The starting design was an antibody Fv directed at a bacterial DUF222 domain-containing protein, possibly a single domain of it. It sat mainly against the target's β-strands. All structures and binding effects described here were computed, and none was measured.

Target sequence: MVEYLIDRRGGFTGLPASGTCTDQSLDPEARRALDGLLDSPGSLPDDPGADRFTYTVTRVSGSARTTRAIPESLLPDAVRQVVKEQI

Starting design: VH: QVQLVQSGGGLVQPGGSLRVSCAASGFTFSKYWMDWVRQAPGKGFEWVGRSEKLLGKWTTEYAASVRGRFTISRHTSEDLLYLELNTVKTEDTAVYFCARDLNPNEDIREGQTGFDIWGQGTMVTVSS VL: DIQMTQSPSSVSASVGDRVIITCRASQGIYDFLAWYQQKPGRAPRLLIYDVDKLQSGVPSRFSGRGSGTEFTLTINSLQPEDFATYYCQQDRSKPLTFGGGTKVEIK

The two are predicted to dock like this:
């Protein structure tokens, strides 16, 4: 089983939030898109000029883990939906 | 030699402000996550916050107990990390440590858990 | 928040003894765990990262194991310089949290 740990970072707003999902809880299209982002070579393009959230996604499979910063515009909606605000 | 040298701290009244400084040497300062951790007298550790670069931008994250009151900043051209404590309370009394995270500031990384370099600690006492 | 519980809170031991320190997480933390040694008035020293990986310069008498919620630090043959307080720390989720510490004392 593969788990995804999602942290949302509010640049200027400062609204921290987090969530988790698994390869079993995501629909196949969202999972494929998320794994594609995590496995993509090189830097991902940041969102232009707006106060948008930035996400850090960690994929955990056994003892292996991969972490990547992902701009809000590229994160699949199904993944974004698992994120809950922390107060 | 790789090291973190702290300065600042001291006595401050409740509601006051002060700054703790952390100077890095012997490594590329901007390539690592940097954290602040505190230890109240006779107690264990509490994580205070983290400074990291995400998609080319420096960002910070804070423990709930200090969010809105403390500010972490970097002056990377001078290899300096700051913790500004504002609106302090007596429960903020502690030794404050800056620490280098094992995790590098990179877009893709193998995650690691641990702080491999620690500053010597700076005492902050909040008392009237 | 993930609570980290260490046991025992203290142990009296002699040079040459084997010492085992246990850390329990309130929920699964995978391998997101480190161990530190701290002497009075000093900063902590990283001993073990990612559960079982020995930090550079740390003697091989220190070892770690565990997964999920249960973790141990073992000192196989206690030396005079090992009398200190030991802490575990998780980084699976924020806030990062530490165990309450285990003080290893001379018997």
């Amino acid at each position: 089983m593969v788990e995804y740990l999602i942290d949302r970072r509010g640049g200027f707003t400062g609204l921290p939030a987090s969530g988790t999902c698994t390869d079993q809880s995501l629909d196949p299209e969202a999972r494929r898109a998320l794994d594609g982002l995590l496995d993509s070579p090189g830097s991902l393009p940041d969102d232009p000029g707006a106060d948008r959230f930035t996400y850090t996604v960690t994929r955990v499979s056994g003892s292996a883990r991969t972490t990547r910063a992902i701009p809000e515009s590229l994160l699949p909606d199904a993944v974004r939906q698992v994120v809950k605000e922390q107060i | 030699q790789v090291q973190l040298v702290q300065s600042g701290g001291g006595l401050v009244q409740p509601g006051g402000s002060l700054r703790v400084s952390c100077a890095a040497s012997g490594f590329t300062f901007s390539k690592y996550w940097m954290d602040w951790v505190r230890q109240a007298p006779g107690k264990g550790f509490e994580w205070v916050g983290r400074s990291e670069k995400l998609l080319g931008k420096w960002t910070t994250e804070y423990a709930a107990s200090v969010r809105g009151r403390f500010t972490i900043s970097r002056h990377t051209s001078e290899d300096l990390l700051y913790l500004e404590l504002n609106t302090v309370k007596t429960e903020d009394t502690a030794v404050y440590f800056c620490a280098r995270d094992l995790n590098p500031n990179e877009d893709i990384r193998e995650g690691q858990t641990g702080f491999d370099i620690w500053g010597q600690g700076t005492m902050v006492t909040v008392s009237s | 928040d993930i609570q980290m519980t260490q046991s025992p809170s203290s142990v009296s031991a002699s040079v040459g003894d084997r010492v085992i320190i246990t850390c329990r997480a309130s929920q699964g933390i995978y391998d997101f765990l480190a161990w530190y040694q701290q002497k009075p008035g000093r900063a902590p020293r990283l001993l073990i990262y990612d559960v079982d990986k020995l930090q550079s310069g740390v003697p091989s008498r220190f070892s770690g194991r565990g997964s999920g919620t249960e973790f141990t630090l073992t000192i196989n043959s206690l030396q005079p310089e090992d009398f200190a307080t030991y802490y575990c720390q998780q980084d699976r989720s924020k806030p990062l949290t530490f165990g309450g510490g285990t003080k290893v004392e001379i018997k």

Numbering runs sequentially along each chain rather than following an antibody scheme. Binder residues are labelled heavy or light, and all others belong to the target.

In CDR-H2, heavy Leu55 rested against Asp46, Thr54, Ala69 and Pro71, while heavy Glu52, with framework heavy Glu61, formed salt bridges to Arg9. CDR-H3 ran alongside the target strand containing Thr67, making a main-chain hydrogen bond to it. Light Tyr30 and light Phe32 covered Leu5 and nearby residues, and light Asp50 paired with Arg65.

## Trial 1

Heavy arginine 109 to tyrosine was combined with light lysine 94 to arginine. Association with the target was predicted to be favored over that of the starting design.

Heavy Tyr109 kept the main-chain bond and packing with Thr67. Light Lys94 had only grazed the target, whereas arginine formed a salt bridge with Asp7 and lay against Arg9 despite their like charges. Heavy Asp107 gained a main-chain bond to Ala69, and heavy Glu110 a hydrogen bond to Thr66, although heavy Leu54 left Ala69 and heavy Thr60 released Arg9. The new salt bridge and closer strand pairing plausibly helped, but neither replacement was isolated. This variant became the parent.

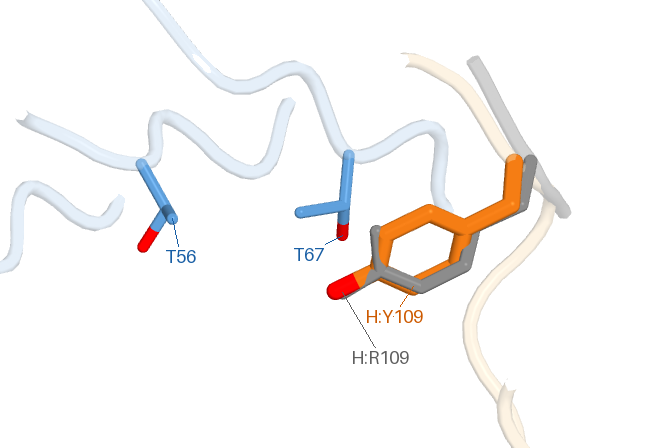
Heavy arginine 109 to tyrosine near target Thr56 and Thr67, with the old side chain gray, the new one orange and target residues blue. Dashes in these pictures mark polar contacts in a single prediction; the text counts only contacts that most of the models share.

## Trial 2

Heavy tyrosine 109 to leucine, together with light arginine 94 to tyrosine, was modelled as an affinity-reducing change.

Heavy Leu109 preserved the contacts with Thr67. Light Tyr94 lay against Arg9 but could not form a salt bridge with Asp7, which paired with light Arg92 instead. Heavy Glu110 lost its bond to Thr66, and heavy Gly111 its main-chain bond to Arg65, suggesting a looser CDR-H3. The parent was retained.

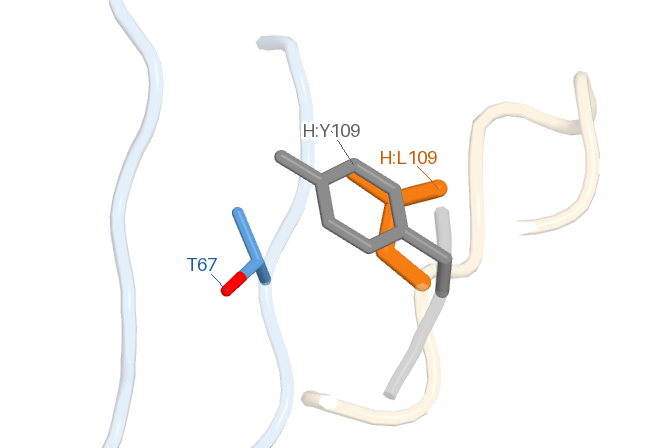
Heavy tyrosine 109 to leucine beside target Thr67.

## Trial 3

This trial combined heavy leucine 55 to alanine, heavy glycine 111 to phenylalanine and light phenylalanine 32 to glutamine. The set was predicted to underperform the parent by a wide margin.

The variant could not be placed reliably on the target, so its contacts were unknown. In the parent, heavy Leu55 covered the patch around Ala69 and Pro71, heavy Gly111 bonded to Arg65 through its backbone, and light Phe32 lay on Leu5 and Arg65. Lost nonpolar packing or added bulk beside the strand could each have been responsible. None of the replacements was kept.

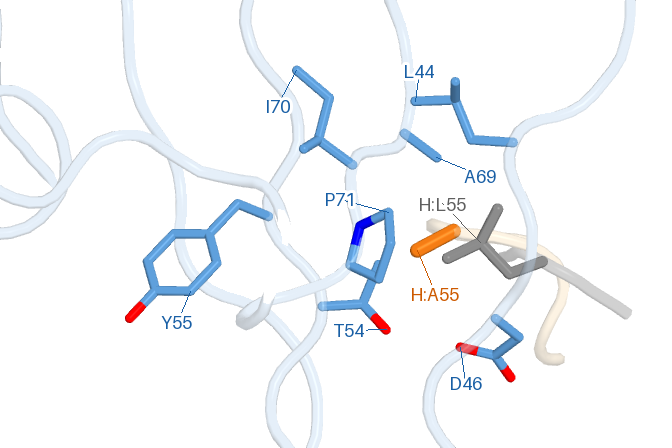
Heavy leucine 55 to alanine, laid onto the parent's pose, with target Asp46, Thr54, Ala69, Pro71 and neighbors.

## Trial 4

With heavy leucine 55 to proline alone, association was computed to be disfavored relative to the parent.

Proline retained contact with Ala69 but no longer reached Asp46, Thr54 or Pro71, and the salt bridge from heavy Lys57 to Asp46 disappeared. This patch appeared to need leucine's reach, although proline's backbone constraint may also have mattered. Leucine was retained.

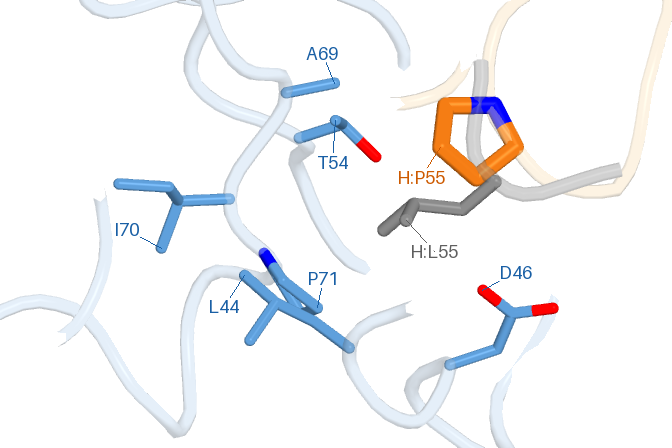
Heavy leucine 55 to proline among target Leu44, Asp46, Thr54, Ala69, Ile70 and Pro71.

## Trial 5

Heavy tyrosine 109 to asparagine, heavy glutamine 112 to glutamate and light arginine 94 to alanine together reduced predicted affinity.

Heavy Asn109 kept the main-chain bond to Thr67 but lost the packing, and light Ala94 gave up both Asp7 and Arg9. Heavy Glu112, like the glutamine, only brushed Arg65. The CDR-H3 bonds lost in trial 2 were lost again. The smaller side chains probably left the interface less well supported, and the parent stood.

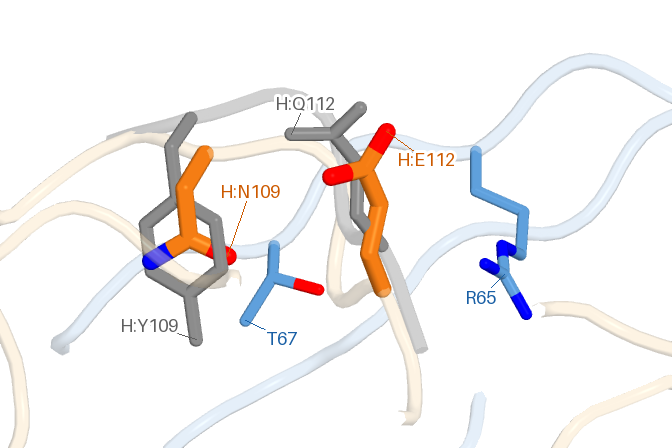
Heavy tyrosine 109 to asparagine and heavy glutamine 112 to glutamate, with target Arg65 and Thr67.

## Trial 6

The replacements were heavy threonine 59 to leucine, light aspartate 50 to threonine and light arginine 94 to tyrosine. The set matched the parent in predicted binding.

Heavy position 59 remained marginal to the interface. The salt bridges from light Asp50 to Arg65 and from light Arg94 to Asp7 were removed, but light Tyr94 hydrogen-bonded to Arg9 and packed against it and Pro16. These contacts may have compensated, and neither bridge appeared indispensable. The parent was unchanged.

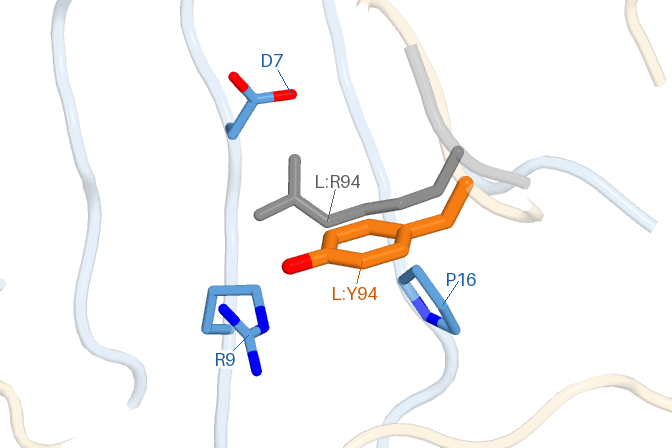
Light arginine 94 to tyrosine with target Asp7, Arg9 and Pro16.

## Trial 7

For heavy threonine 113 to glutamate, modelled association was on par with the parent.

Both side chains made only glancing contact with Arg65, and heavy Gly111 lost a hydrogen bond to that residue. An acid placed near an arginine apparently offered little without forming a salt bridge. Threonine was kept.

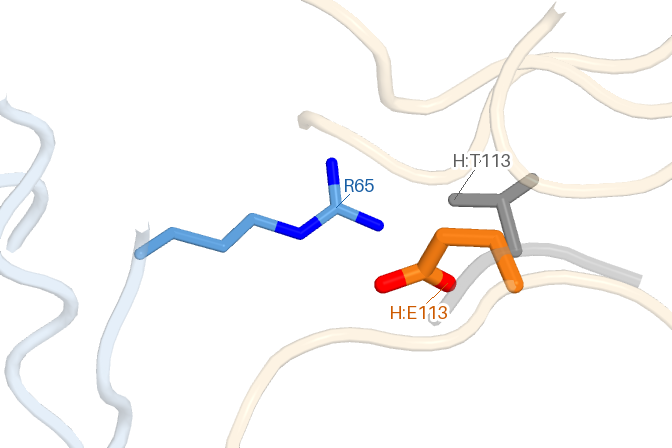
Heavy threonine 113 to glutamate near target Arg65.

## Trial 8

Light tyrosine 30 to asparagine was predicted to be an affinity-enhancing change.

Asparagine kept the hydrogen bond to Glu3 and contact with Val60, while giving up the ring's packing on Glu3 and Leu5. Around it, light Phe32 reached Val60, light Asp91 formed a salt bridge with Arg65, and light Arg92 formed one with Glu3. The smaller residue may have let its neighbors settle closer, outweighing a hydrogen bond lost between heavy Gly111 and Arg65. This variant became the parent.

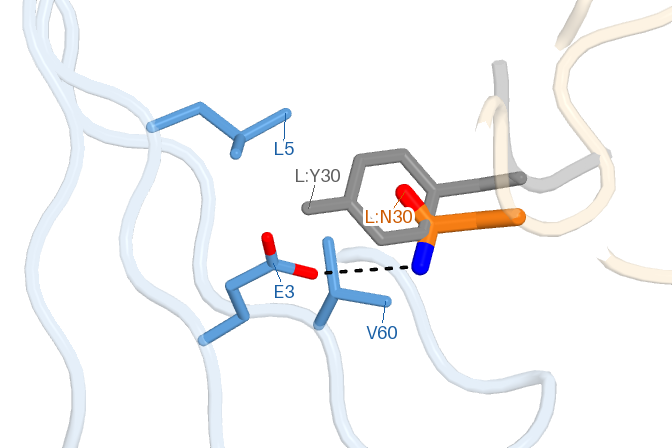
Light tyrosine 30 to asparagine with target Glu3, Leu5 and Val60.

## Trial 9

The variant carrying heavy glycine 111 to serine was computed to match the parent.

Serine preserved the main-chain bond to Arg65 and added another hydrogen bond to it. Elsewhere, heavy Asp107 packed against Ala69, but heavy Arg50 approached the like-charged Arg9, possibly offsetting the gains. The replacement was not adopted in this trial.

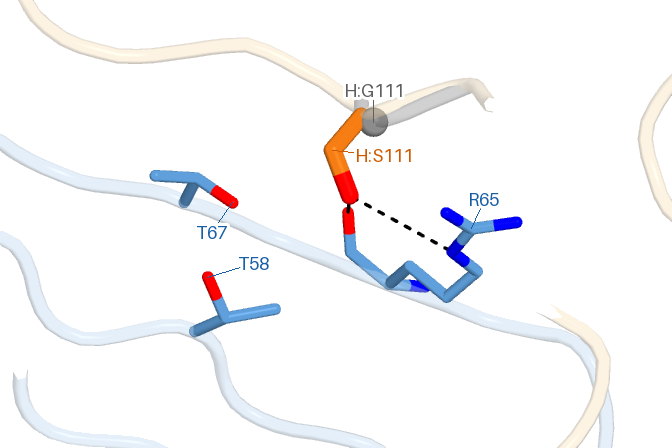
Heavy glycine 111 to serine beside target Thr58, Arg65 and Thr67.

## Trial 10

Heavy tryptophan 33 to isoleucine was combined with heavy glycine 111 to serine and light asparagine 30 to tyrosine. Association was predicted to be favored over the parent.

Heavy position 33 made no persistent target contact with either residue. Heavy Ser111 again added a bond to Arg65, which also gained one from the backbone of light Asp31. Light Tyr30 restored packing on Glu3 and Leu5, while light Arg92 lost its bridge to Glu3.

Serine alone had been neutral and tyrosine had earlier ranked below asparagine, so these contacts did not fully explain the gain. An indirect effect of heavy Ile33, or cooperation among the replacements, was possible. All three were carried into the new parent.

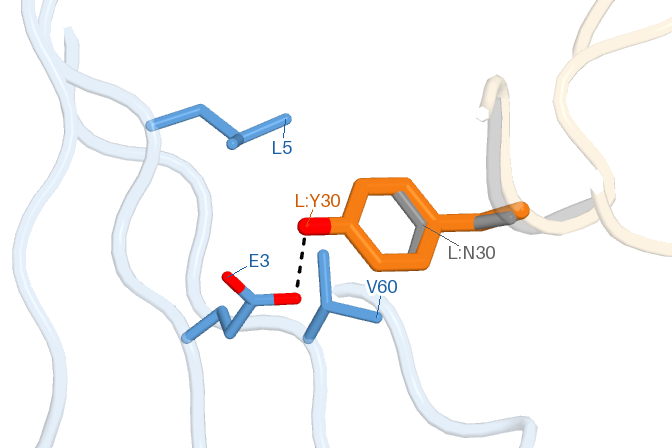
Light asparagine 30 to tyrosine with target Glu3, Leu5 and Val60.

## Trial 11

Heavy isoleucine 108 to serine, heavy tyrosine 109 to asparagine and light arginine 94 to aspartate together caused a large reduction in predicted affinity.

Heavy Ser108 bonded to the backbone of Leu38 and still touched Arg68, but lost isoleucine's packing on Thr66. Heavy Asn109 again failed to pack on Thr67. Light Asp94 forfeited the bridge to Asp7 and scarcely reached Arg9. Bonds from heavy Asp107 to Ala69, heavy Glu110 to Thr66 and heavy Glu61 to Arg9 also disappeared. The new polar contacts apparently could not replace what was lost, and the parent was retained.

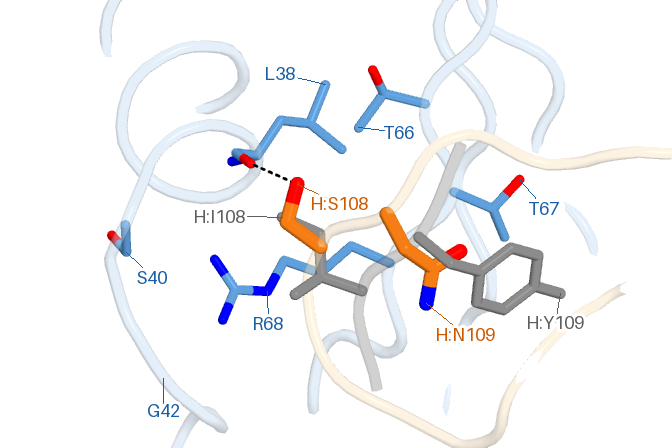
Heavy isoleucine 108 to serine and heavy tyrosine 109 to asparagine, with target Leu38, Thr66, Thr67, Arg68 and neighbors.

## Trial 12

Heavy serine 111 to leucine, paired with light tyrosine 30 to leucine, underperformed the parent in the prediction.

Heavy Leu111 kept only the main-chain bond to Arg65, and light Leu30 touched Val60 but neither Glu3 nor Leu5. Arg65 also lost bonds from heavy Thr113, light Asp31 and light Asp91. Erosion of this polar network was a likely cause, though it could not be assigned to either replacement. Neither was kept.

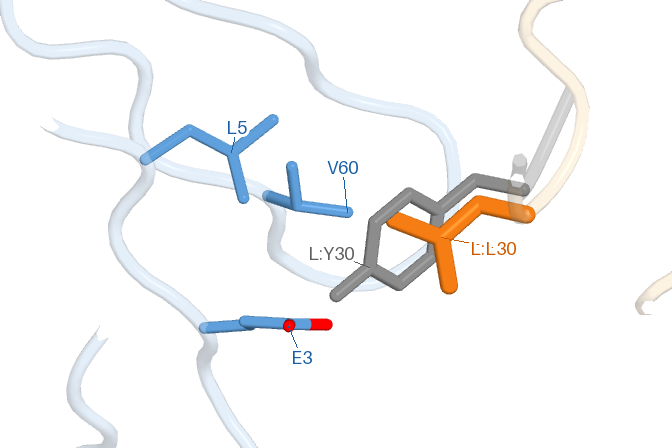
Light tyrosine 30 to leucine with target Glu3, Leu5 and Val60.

## Trial 13

With heavy lysine 57 to glutamate, association was expected to be on par with the parent.

Lysine had formed a salt bridge with Asp46, and glutamate formed one with target Arg52 instead. Having partners of both signs within reach probably made the charge reversal tolerable. Lysine was retained.

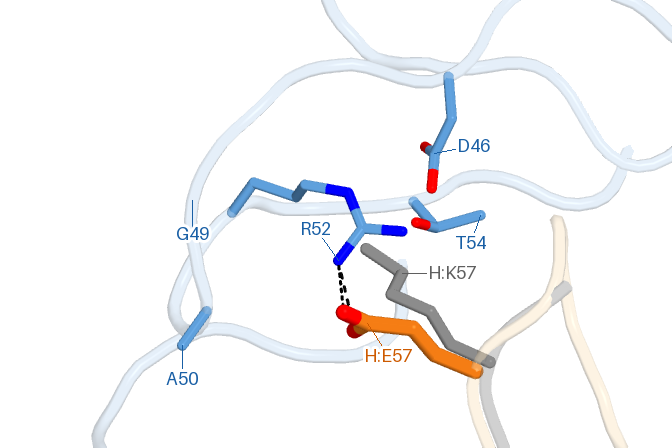
Heavy lysine 57 to glutamate with target Asp46, Arg52 and neighbors.

## Trial 14

Light tyrosine 30 to phenylalanine was modelled as an affinity-neutral change.

Removing the hydroxyl abolished the hydrogen bond to Glu3, but the ring still covered Glu3, Leu5 and Val60. With that packing in place, the bond appeared to contribute little. The parent kept tyrosine.

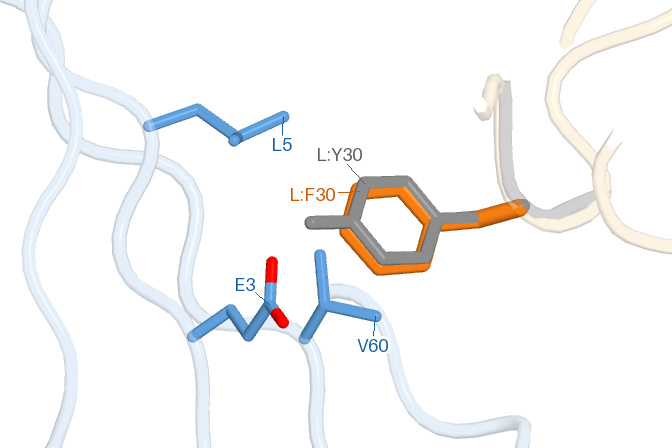
Light tyrosine 30 to phenylalanine with target Glu3, Leu5 and Val60.

## Trial 15

Heavy isoleucine 108 to glutamate was combined with light phenylalanine 32 to tyrosine. The pair fell far below the parent in predicted binding.

The binder shifted on the target. Isoleucine's packing on Thr66 and Arg68 gave way to faint contact, without a salt bridge from heavy Glu108 to Arg68. Light Phe32 had nestled among Leu5, Thr58, Val60 and Arg65, whereas tyrosine made no lasting contact. Light Asp31 and light Asp91 both lost their bridges to Arg65. Either site may have been poorly suited to an added polar group, and the parent was retained.

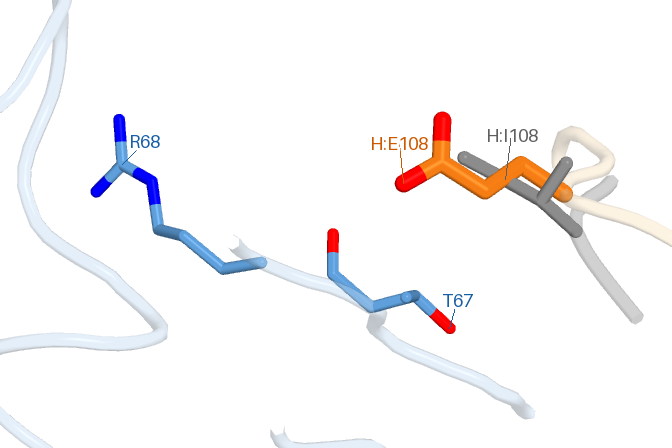
Heavy isoleucine 108 to glutamate near target Thr67 and Arg68, with the old binder laid onto the new pose.

## Trial 16

For heavy leucine 54 to phenylalanine, computed association was comparable to the parent's.

The ring kept leucine's contacts with Arg9, Thr54 and Thr56 and extended to Ala69. The site seemed to accommodate extra bulk without rewarding it, and leucine stayed.

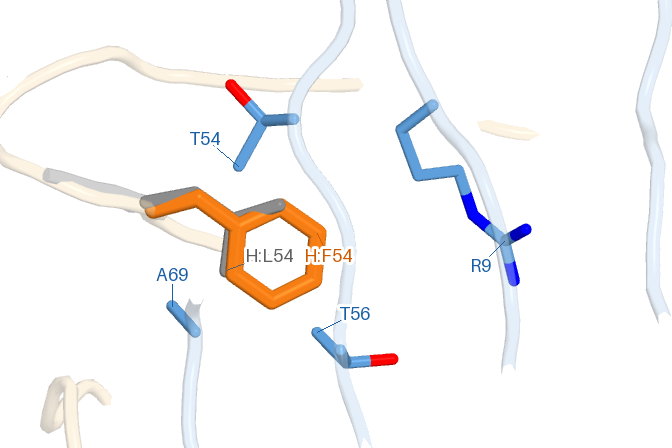
Heavy leucine 54 to phenylalanine with target Arg9, Thr54, Thr56 and Ala69.

## Trial 17

Heavy leucine 54 to isoleucine was predicted to leave affinity about the same.

Isoleucine packed against Arg9 only, losing Thr54 and Thr56. Together with trial 16, this suggested that packing beyond Arg9 mattered little at this position. The parent was unchanged.

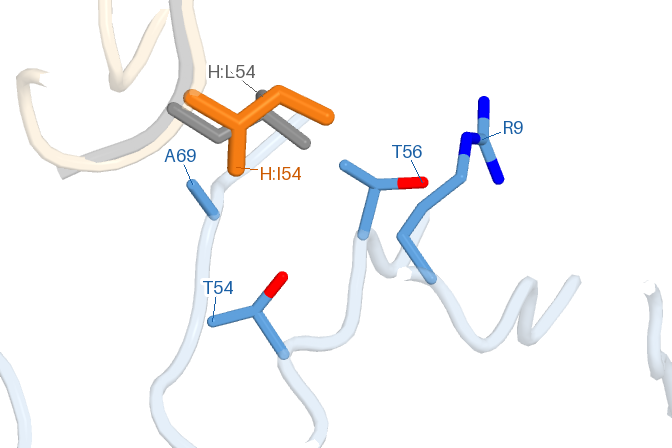
Heavy leucine 54 to isoleucine with target Arg9, Thr54, Thr56 and Ala69.

## Final design and target preferences

The best design was that of trial 10, which was predicted to bind far better than the start and had a confidently modelled interface. Its net replacements were heavy tryptophan 33 to isoleucine, heavy arginine 109 to tyrosine, heavy glycine 111 to serine and light lysine 94 to arginine.

Final design: VH: QVQLVQSGGGLVQPGGSLRVSCAASGFTFSKYIMDWVRQAPGKGFEWVGRSEKLLGKWTTEYAASVRGRFTISRHTSEDLLYLELNTVKTEDTAVYFCARDLNPNEDIYESQTGFDIWGQGTMVTVSS VL: DIQMTQSPSSVSASVGDRVIITCRASQGIYDFLAWYQQKPGRAPRLLIYDVDKLQSGVPSRFSGRGSGTEFTLTINSLQPEDFATYYCQQDRSRPLTFGGGTKVEIK

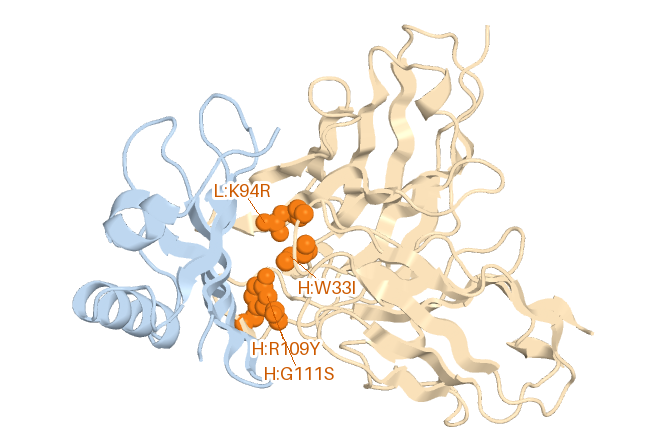
The final complex, with the target pale blue, the binder pale orange and side chains that differ from the start shown as orange spheres.

The predictions favored a CDR-H3 paired through its backbone with target Arg65, Thr67 and Ala69, carrying nonpolar isoleucine at heavy 108, tyrosine at heavy 109 and a small residue at heavy 111. They also favored leucine at heavy 55 against the Ala69 and Pro71 patch, and phenylalanine at light 32 over Leu5 and Val60. Of these side-chain preferences, only the one at heavy 55 rested on a single replacement that lowered predicted binding; the others were inferred largely from combinations.

The favored designs surrounded Arg65 with light Asp31, Asp50 and Asp91, met Arg9 with heavy Glu52 and Glu61, and reached Asp7 with light Arg94, although tyrosine there was tolerated in one combination. Light 30 suited an aromatic ring or asparagine, depending on the background. Heavy 54 accepted each large hydrophobic residue tried, and heavy 57 accepted either charge.

The predictions argued against shortening heavy 55, placing polar residues at heavy 108 or light 32, putting bulk at heavy 111, and combining asparagine at heavy 109 with a short side chain at light 94.